User: What is the target, and where does the binder sit on it?

Reply: It is an N-acetyltransferase from Psychromonas. The site spans helices, strands and loops, mixing charged and hydrophobic side chains with several glycines. Every structure and binding outcome here is predicted by computation, not measured.

User: The target sequence is: MLQLLKAKAYELKKLADFYAVCGYGGTFNSDDTVFYILQDNKLCAVVRIASEQGIPVLRGMQVLPHLRGQHIGKELLKYMMSKLSPNQLPCYCLPHSHLINFYGEAGFVIAEPSNTPEFLIKRKQSYLQQGLKIELMVKN

The starting design, a 64-residue minibinder, is: MLSEEEKRRLARELIARMRSLKGEELQRFFADQLDLIYEVMTEEEKREFMREYRKKIPPSKDNP

The predicted pose of the binder on its target:
Amino acid sequence: MLQLLKAKAYELKKLADFYAVCGYGGTFNSDDTVFYILQDNKLCAVVRIASEQGIPVLRGMQVLPHLRGQHIGKELLKYMMSKLSPNQLPCYCLPHSHLINFYGEAGFVIAEPSNTPEFLIKRKQSYLQQGLKIELMVKN
Amino acid sequence: MLSEEEKRRLARELIARMRSLKGEELQRFFADQLDLIYEVMTEEEKREFMREYRKKIPPSKDNP
């Protein structure tokens, strides 16, 4: 049974340790909005919305490795999108190119450069210069 | 309700078990025991656990 939840402040330390479970080097700032899934009362997936220069940016979608391919990440993304407040839109993400369809199913589209904050455009350029295949997407 | 003596014993057992595991089996163990770790371990014991865990499961960089 999946439970989809929005994190309270006192849960963030344990949720950050879940990133360590997954081998992911991210963490949380106090202003982050964090969502997670319990499967049979056990933590199995986490994601966050960071505020970067006042801009909402989706980061840190992590699902336990042995549970990947079971649509858990899709359910978490759908839940998070249903819970955003109006001031958390537009929301951006910079996924690897092979994940475009995953985020597209949640309403993200390729961001128009003319309507996109400059720091995110530069971040994508930096990743491309490192040889990564990264796309910049937005949900309005 | 767990006594302090029981908590110290459980913490030692959790650390010993973590040391005996690797890879995906270790990740599953940590996930399964995360609530118990937070219930029974002192902050020093959690730091020891995490220090050794990260040697076995090194963190990647943050996603783009």

In the binder's second helix, E24 grazes target P65 and H66, and L34 rests against target K14. Do E24L and L34K together make it stickier?

Reply: No, it is predicted to be less sticky, so the starting design remains the baseline. No reliable bound arrangement emerges. A lysine facing target K14 could be repelled, but the two substitutions are not separated.

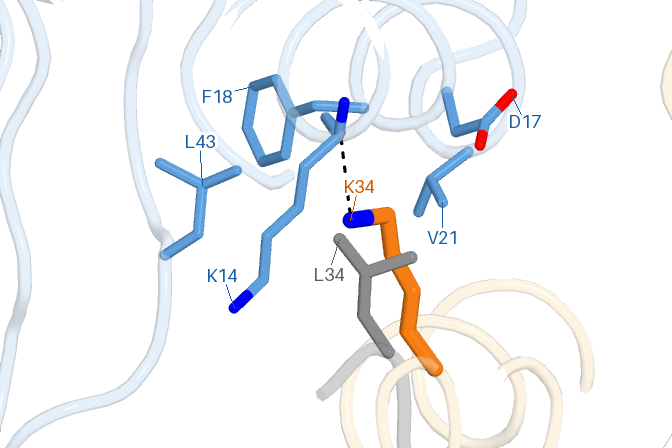
L34K near target K14, D17, F18, V21 and L43, with the old side chain gray, the new one orange and target residues blue. In every panel, a dashed line is a polar contact in that particular model; the text goes by what most predictions agree on, which may be fewer bonds.

User: Binder D35, in the same helix, forms a salt bridge with target K14. If the binder carried D35N, would binding get stronger?

Reply: Yes, it is predicted to strengthen, and D35N enters the baseline. The asparagine hydrogen-bonds to target K14 and the backbone of target N41. An amide can donate as well as accept hydrogen bonds, which may suit this spot better than a charge.

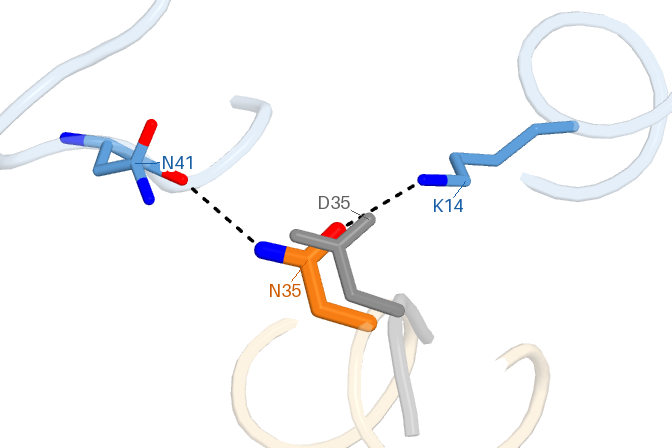
D35N beside target K14 and N41.

User: P59, in the binder's tail loop, brushes target G23, Y24 and G25. Does P59R retain, exceed or fall short of the baseline's binding?

Reply: It falls short in the prediction. Arginine lies along those residues and target A20, hydrogen-bonding to the backbone of target Y24 and G26. However, binder N35 loses its bond to target N41, and binder Y53 leaves target A20. Those losses, or giving up proline's rigidity, may outweigh the gains.

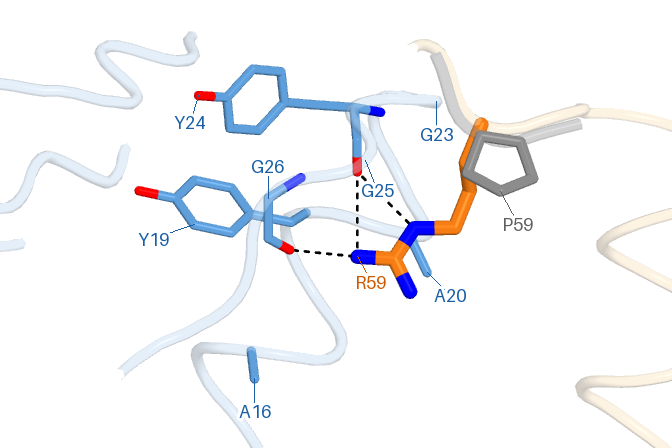
P59R with target A20 and G23 through G26.

User: Binder Y38, in the second helix, lies against target K14 and D17 and hydrogen-bonds to D17. Does binding rise after Y38N?

Reply: No, predicted binding falls. Asparagine hardly reaches target D17, binder L34 loses target K14, and binder N35 loses its hydrogen bonds. The tyrosine probably supplies both reach and a broad surface that steadies its neighbors.

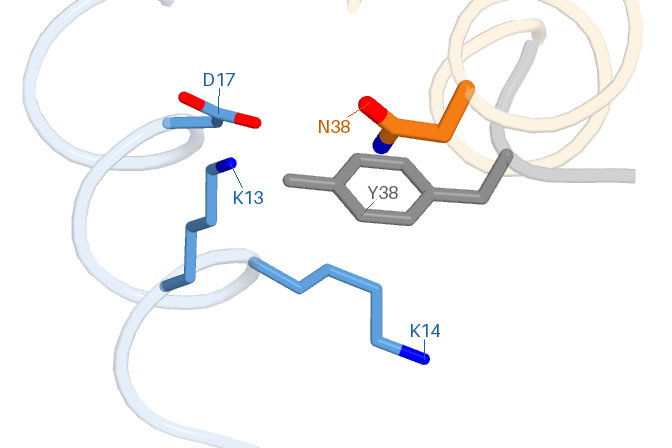
Y38N near target K13, K14 and D17.

User: In the tail, binder S60 makes backbone hydrogen bonds with target G23 and G25, and its hydroxyl bonds to G23's backbone. Does S60Y make the binder stickier?

Reply: No, less sticky, according to the model. Tyrosine keeps the backbone pairing, touches target G23 and Y24, and hydrogen-bonds to target Q62, but the hydroxyl's bond to G23 disappears. A small polar side chain may fit this glycine-rich loop better.

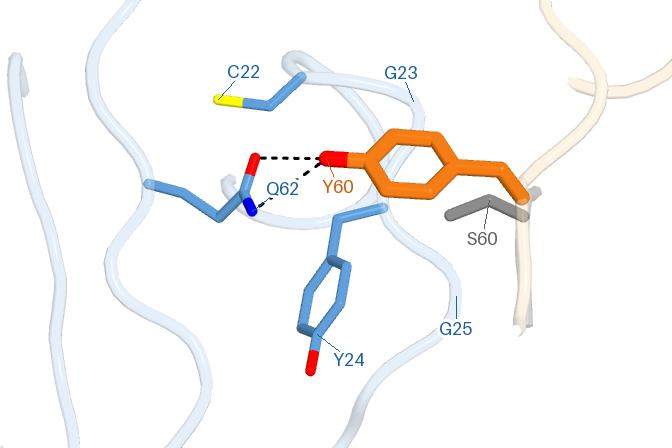
S60Y with target G23, Y24, G25 and Q62.

User: Binder N35 bonds to target K14 and N41, while E43, in the binder's third helix, forms a salt bridge with target K13. Would N35I with E43I strengthen binding?

Reply: No, it is predicted to weaken greatly. Binder I35 only skims target K14 and N41, and I43 finds no lasting partner. Isoleucine's side chain can replace neither the hydrogen bonds nor the salt bridge, a likely cause, though each substitution's share is unknown.

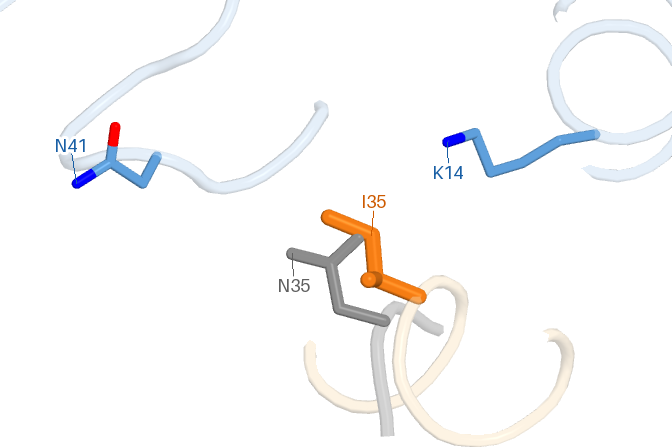
N35I beside target K14 and N41.

User: Binder L34 still rests against target K14. Does L34F retain, exceed or fall short of the baseline's binding?

Reply: It exceeds it by a large predicted margin, and L34F is carried forward. The ring contacts target K14, D17, F18, V21 and L43, apparently filling a largely hydrophobic hollow that leucine leaves open. The helix's other contacts shift too: binder D32 engages target P65 and H66, while binder R28, F30 and A31 lose their packing.

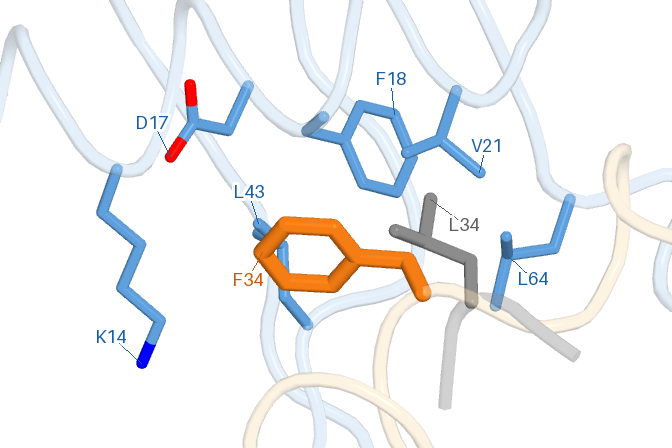
L34F among target K14, D17, F18, V21 and L43, with the old binder laid onto the new pose.

User: Binder F30, in the second helix, now just grazes target V21, and the binder's last residue, P64, sits against target L94 and Y127. Does binding rise after F30V and P64I?

Reply: Yes, predicted binding rises, and both join the baseline. Binder V30 nestles against target V21. Binder I64 contacts target H96 and Y127, and its backbone hydrogen-bonds to target Y24 and G60, while binder S60 and D62 settle against Y24. Replacing proline frees a backbone NH, which may help seat the tail, but neither substitution can be credited alone.

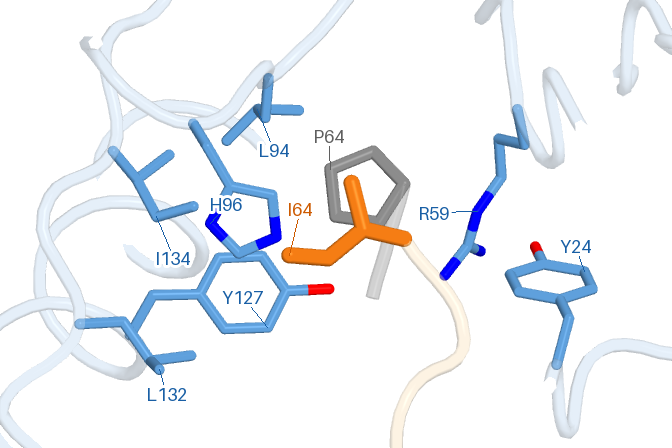
P64I with target Y24, L94, H96 and Y127.

User: Binder F34 touches target K14, D17, F18, V21 and L43. Does F34I make the binder stickier?

Reply: No, the prediction is less sticky. Isoleucine keeps target K14, D17 and F18 but misses V21 and L43, and binder D32 loses its hydrogen bond to target H66. Hydrophobicity alone seems insufficient here without the ring's size and shape.

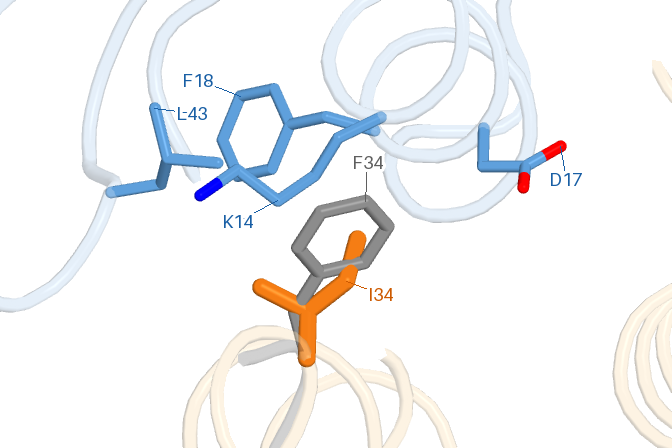
F34I near target K14, D17, F18 and L43, with the old binder laid onto the new pose.

User: In the tail, binder D62 leans on target Y24 and pairs its backbone with target G25. Would D62I strengthen binding?

Reply: No, predicted binding stays about the same, so D62 remains. Isoleucine contacts target Y127 and L132 instead. Binder N63 takes up contacts with target Y24 and G25, while binder S60 loses some of its own. The tail seems to trade one set of interactions for a comparable one.

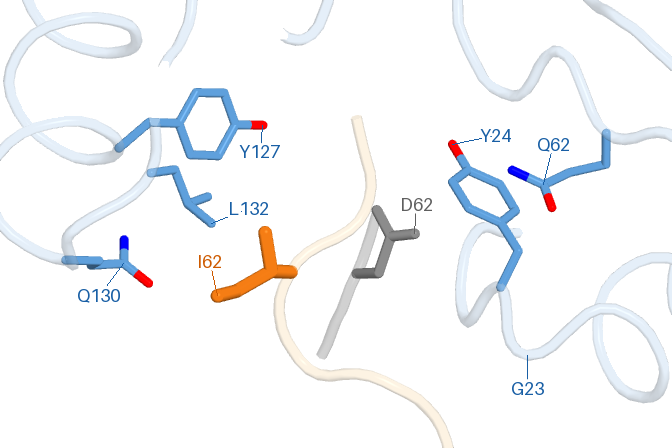
D62I with target Y24, Y127 and L132.

User: Binder A31, in the second helix, touches target P65. Does A31L retain, exceed or fall short of the baseline's binding?

Reply: It retains it in the model, and the baseline keeps A31. Leucine reaches target V21, C22 and L64 as well as P65, but binder D32 loses its bond to target H66. The gain and loss may cancel.

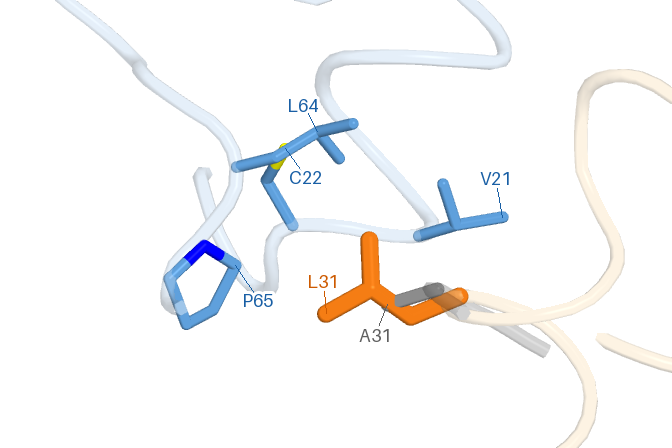
A31L among target V21, C22, L64 and P65.

User: Next along that helix, binder D32 hydrogen-bonds to target H66. Does binding rise after D32N?

Reply: No, predicted binding stays flat, and D32 is kept. Asparagine also bonds to target H66, suggesting that the negative charge is dispensable.

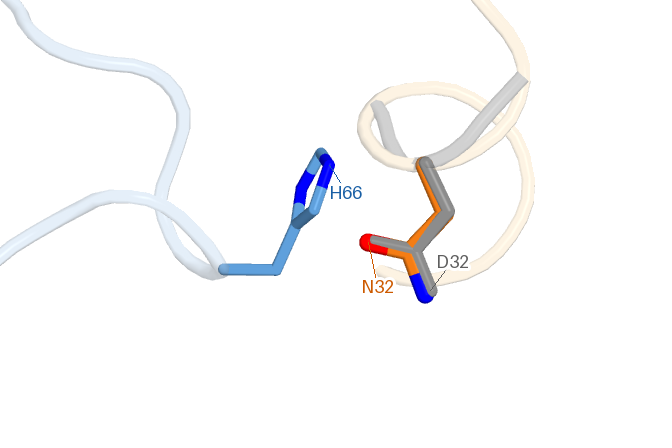
D32N beside target H66.

User: Binder A31 touches target P65, and binder N35 now lies against target K42 and L43, bonding to L43's backbone. Do A31H and N35Q make the binder stickier?

Reply: No, it is predicted to be far less sticky. Histidine contacts target V21, L64 and P65 and bonds to V21's backbone. Glutamine bonds to target K14, abandoning K42 and L43. Binder D32 also loses target H66, and binder S60 and D62 stop leaning on target Y24. The longer amide may fit poorly, but the histidine could be responsible too.

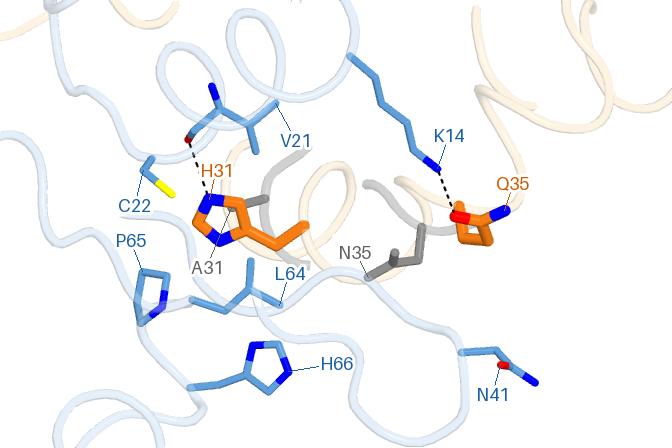
A31H and N35Q with target K14, V21, L64 and P65.

User: With binder A31 against target P65 and F34 in its hollow, would A31Y plus F34M strengthen binding?

Reply: No, the model has it weakening instead. Tyrosine reaches target K42, L64 and H66 and bonds to the backbone of target L43. Methionine, like isoleucine, touches target K14, D17 and F18 but misses V21 and L43. Losing the phenylalanine is a plausible cause, though the tyrosine's effect is not isolated.

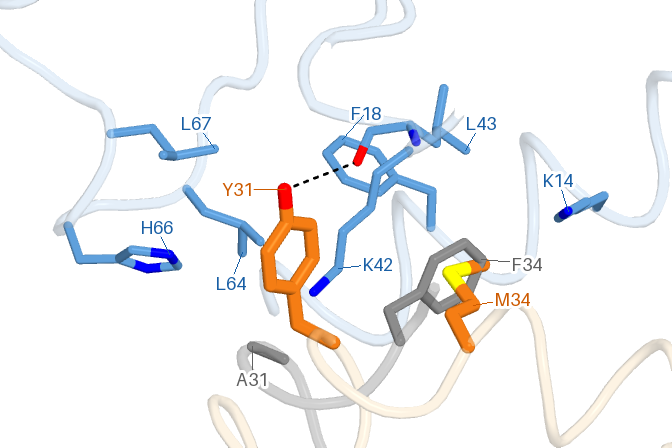
A31Y and F34M with target K14, F18, K42, L43, L64 and H66.

User: Binder F34 spans that hollow, and binder D62 contacts target Y24 and G25. Does F34I with D62H retain, exceed or fall short of the baseline's binding?

Reply: It is predicted to fall short. Isoleucine again misses target V21 and L43, while histidine bonds to target Q130 and touches target L132. F34I alone also lowers predicted binding, so it may account for the drop, and the histidine does not rescue it.

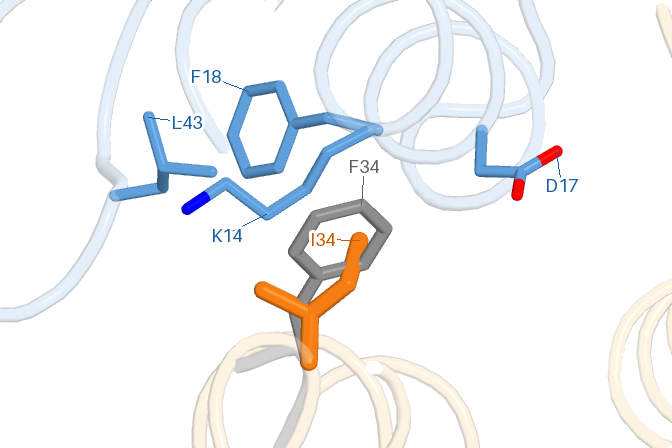
F34I near target K14, D17, F18 and L43, with the old binder laid onto the new pose.

User: Binder Q27, early in the second helix, makes only glancing contact with target V21. Does binding rise after Q27E?

Reply: No, it stays flat in the prediction, so Q27 remains. Glutamate has no consistent contact with the target, and the position is probably too peripheral for its charge to matter.

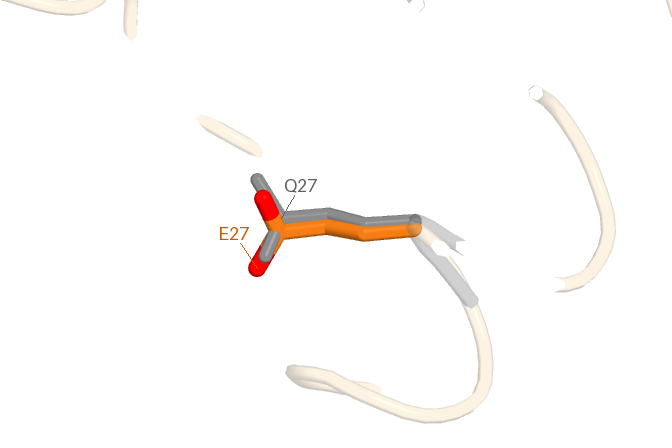
Q27E, with no target residue close enough to be drawn.

User: Binder Q27 skims target V21, and binder D62 contacts target Y24 and G25. Do Q27E and D62N together make the binder stickier?

Reply: No, about equally sticky by prediction, and neither is adopted. Glutamate again finds no steady partner. Asparagine preserves the contact with target Y24 and the backbone pairing with G25, neither of which needs a charge.

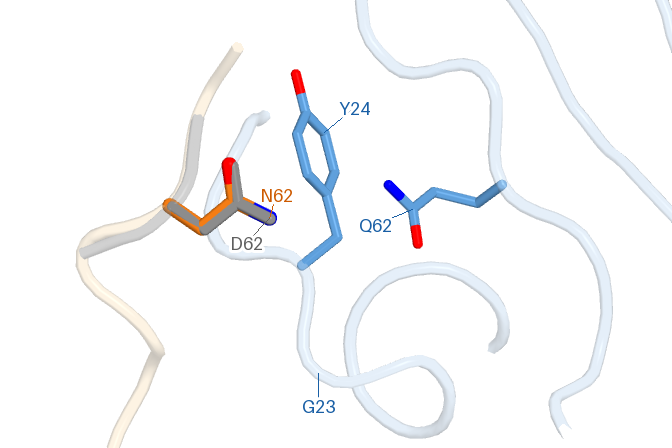
D62N near target G23, Y24 and Q62.

User: Which design is best overall?

Reply: The one carrying F30V, L34F, D35N and P64I. It has a confidently modelled interface and is predicted to bind far better than the starting design.

Its sequence is: MLSEEEKRRLARELIARMRSLKGEELQRFVADQFNLIYEVMTEEEKREFMREYRKKIPPSKDNI

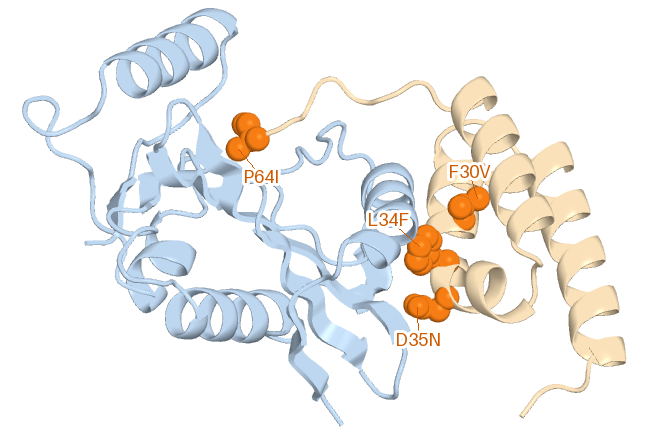
The final complex, with the target pale blue, the binder pale orange and side chains that differ from the start as orange spheres.

User: What does this target want from a binder?

Reply: The predictions favor an interface built around the binder's second helix. Position 34 does best with phenylalanine, reaching across target K14, D17, F18, V21 and L43. Position 35 favors asparagine, a short amide that bonds to the target's backbone, and position 38 favors tyrosine against target K14 and D17. In the third helix, binder M50 touches target D17 and V21, and binder R54 forms a salt bridge with D17, though neither is varied.

The tail adds backbone hydrogen bonds around target Y24. There the predictions favor proline at binder position 59 and serine at 60. Isoleucine at 64 and valine at 30 are favored as a pair. Binder positions 27, 31, 32 and 62 tolerate some change without predicted gain.

The predictions argue against non-aromatic residues at 34, shortening Y38, bulky replacements at 59 or 60, and making both 35 and 43 hydrophobic. Added contacts may bring no benefit when they displace existing ones.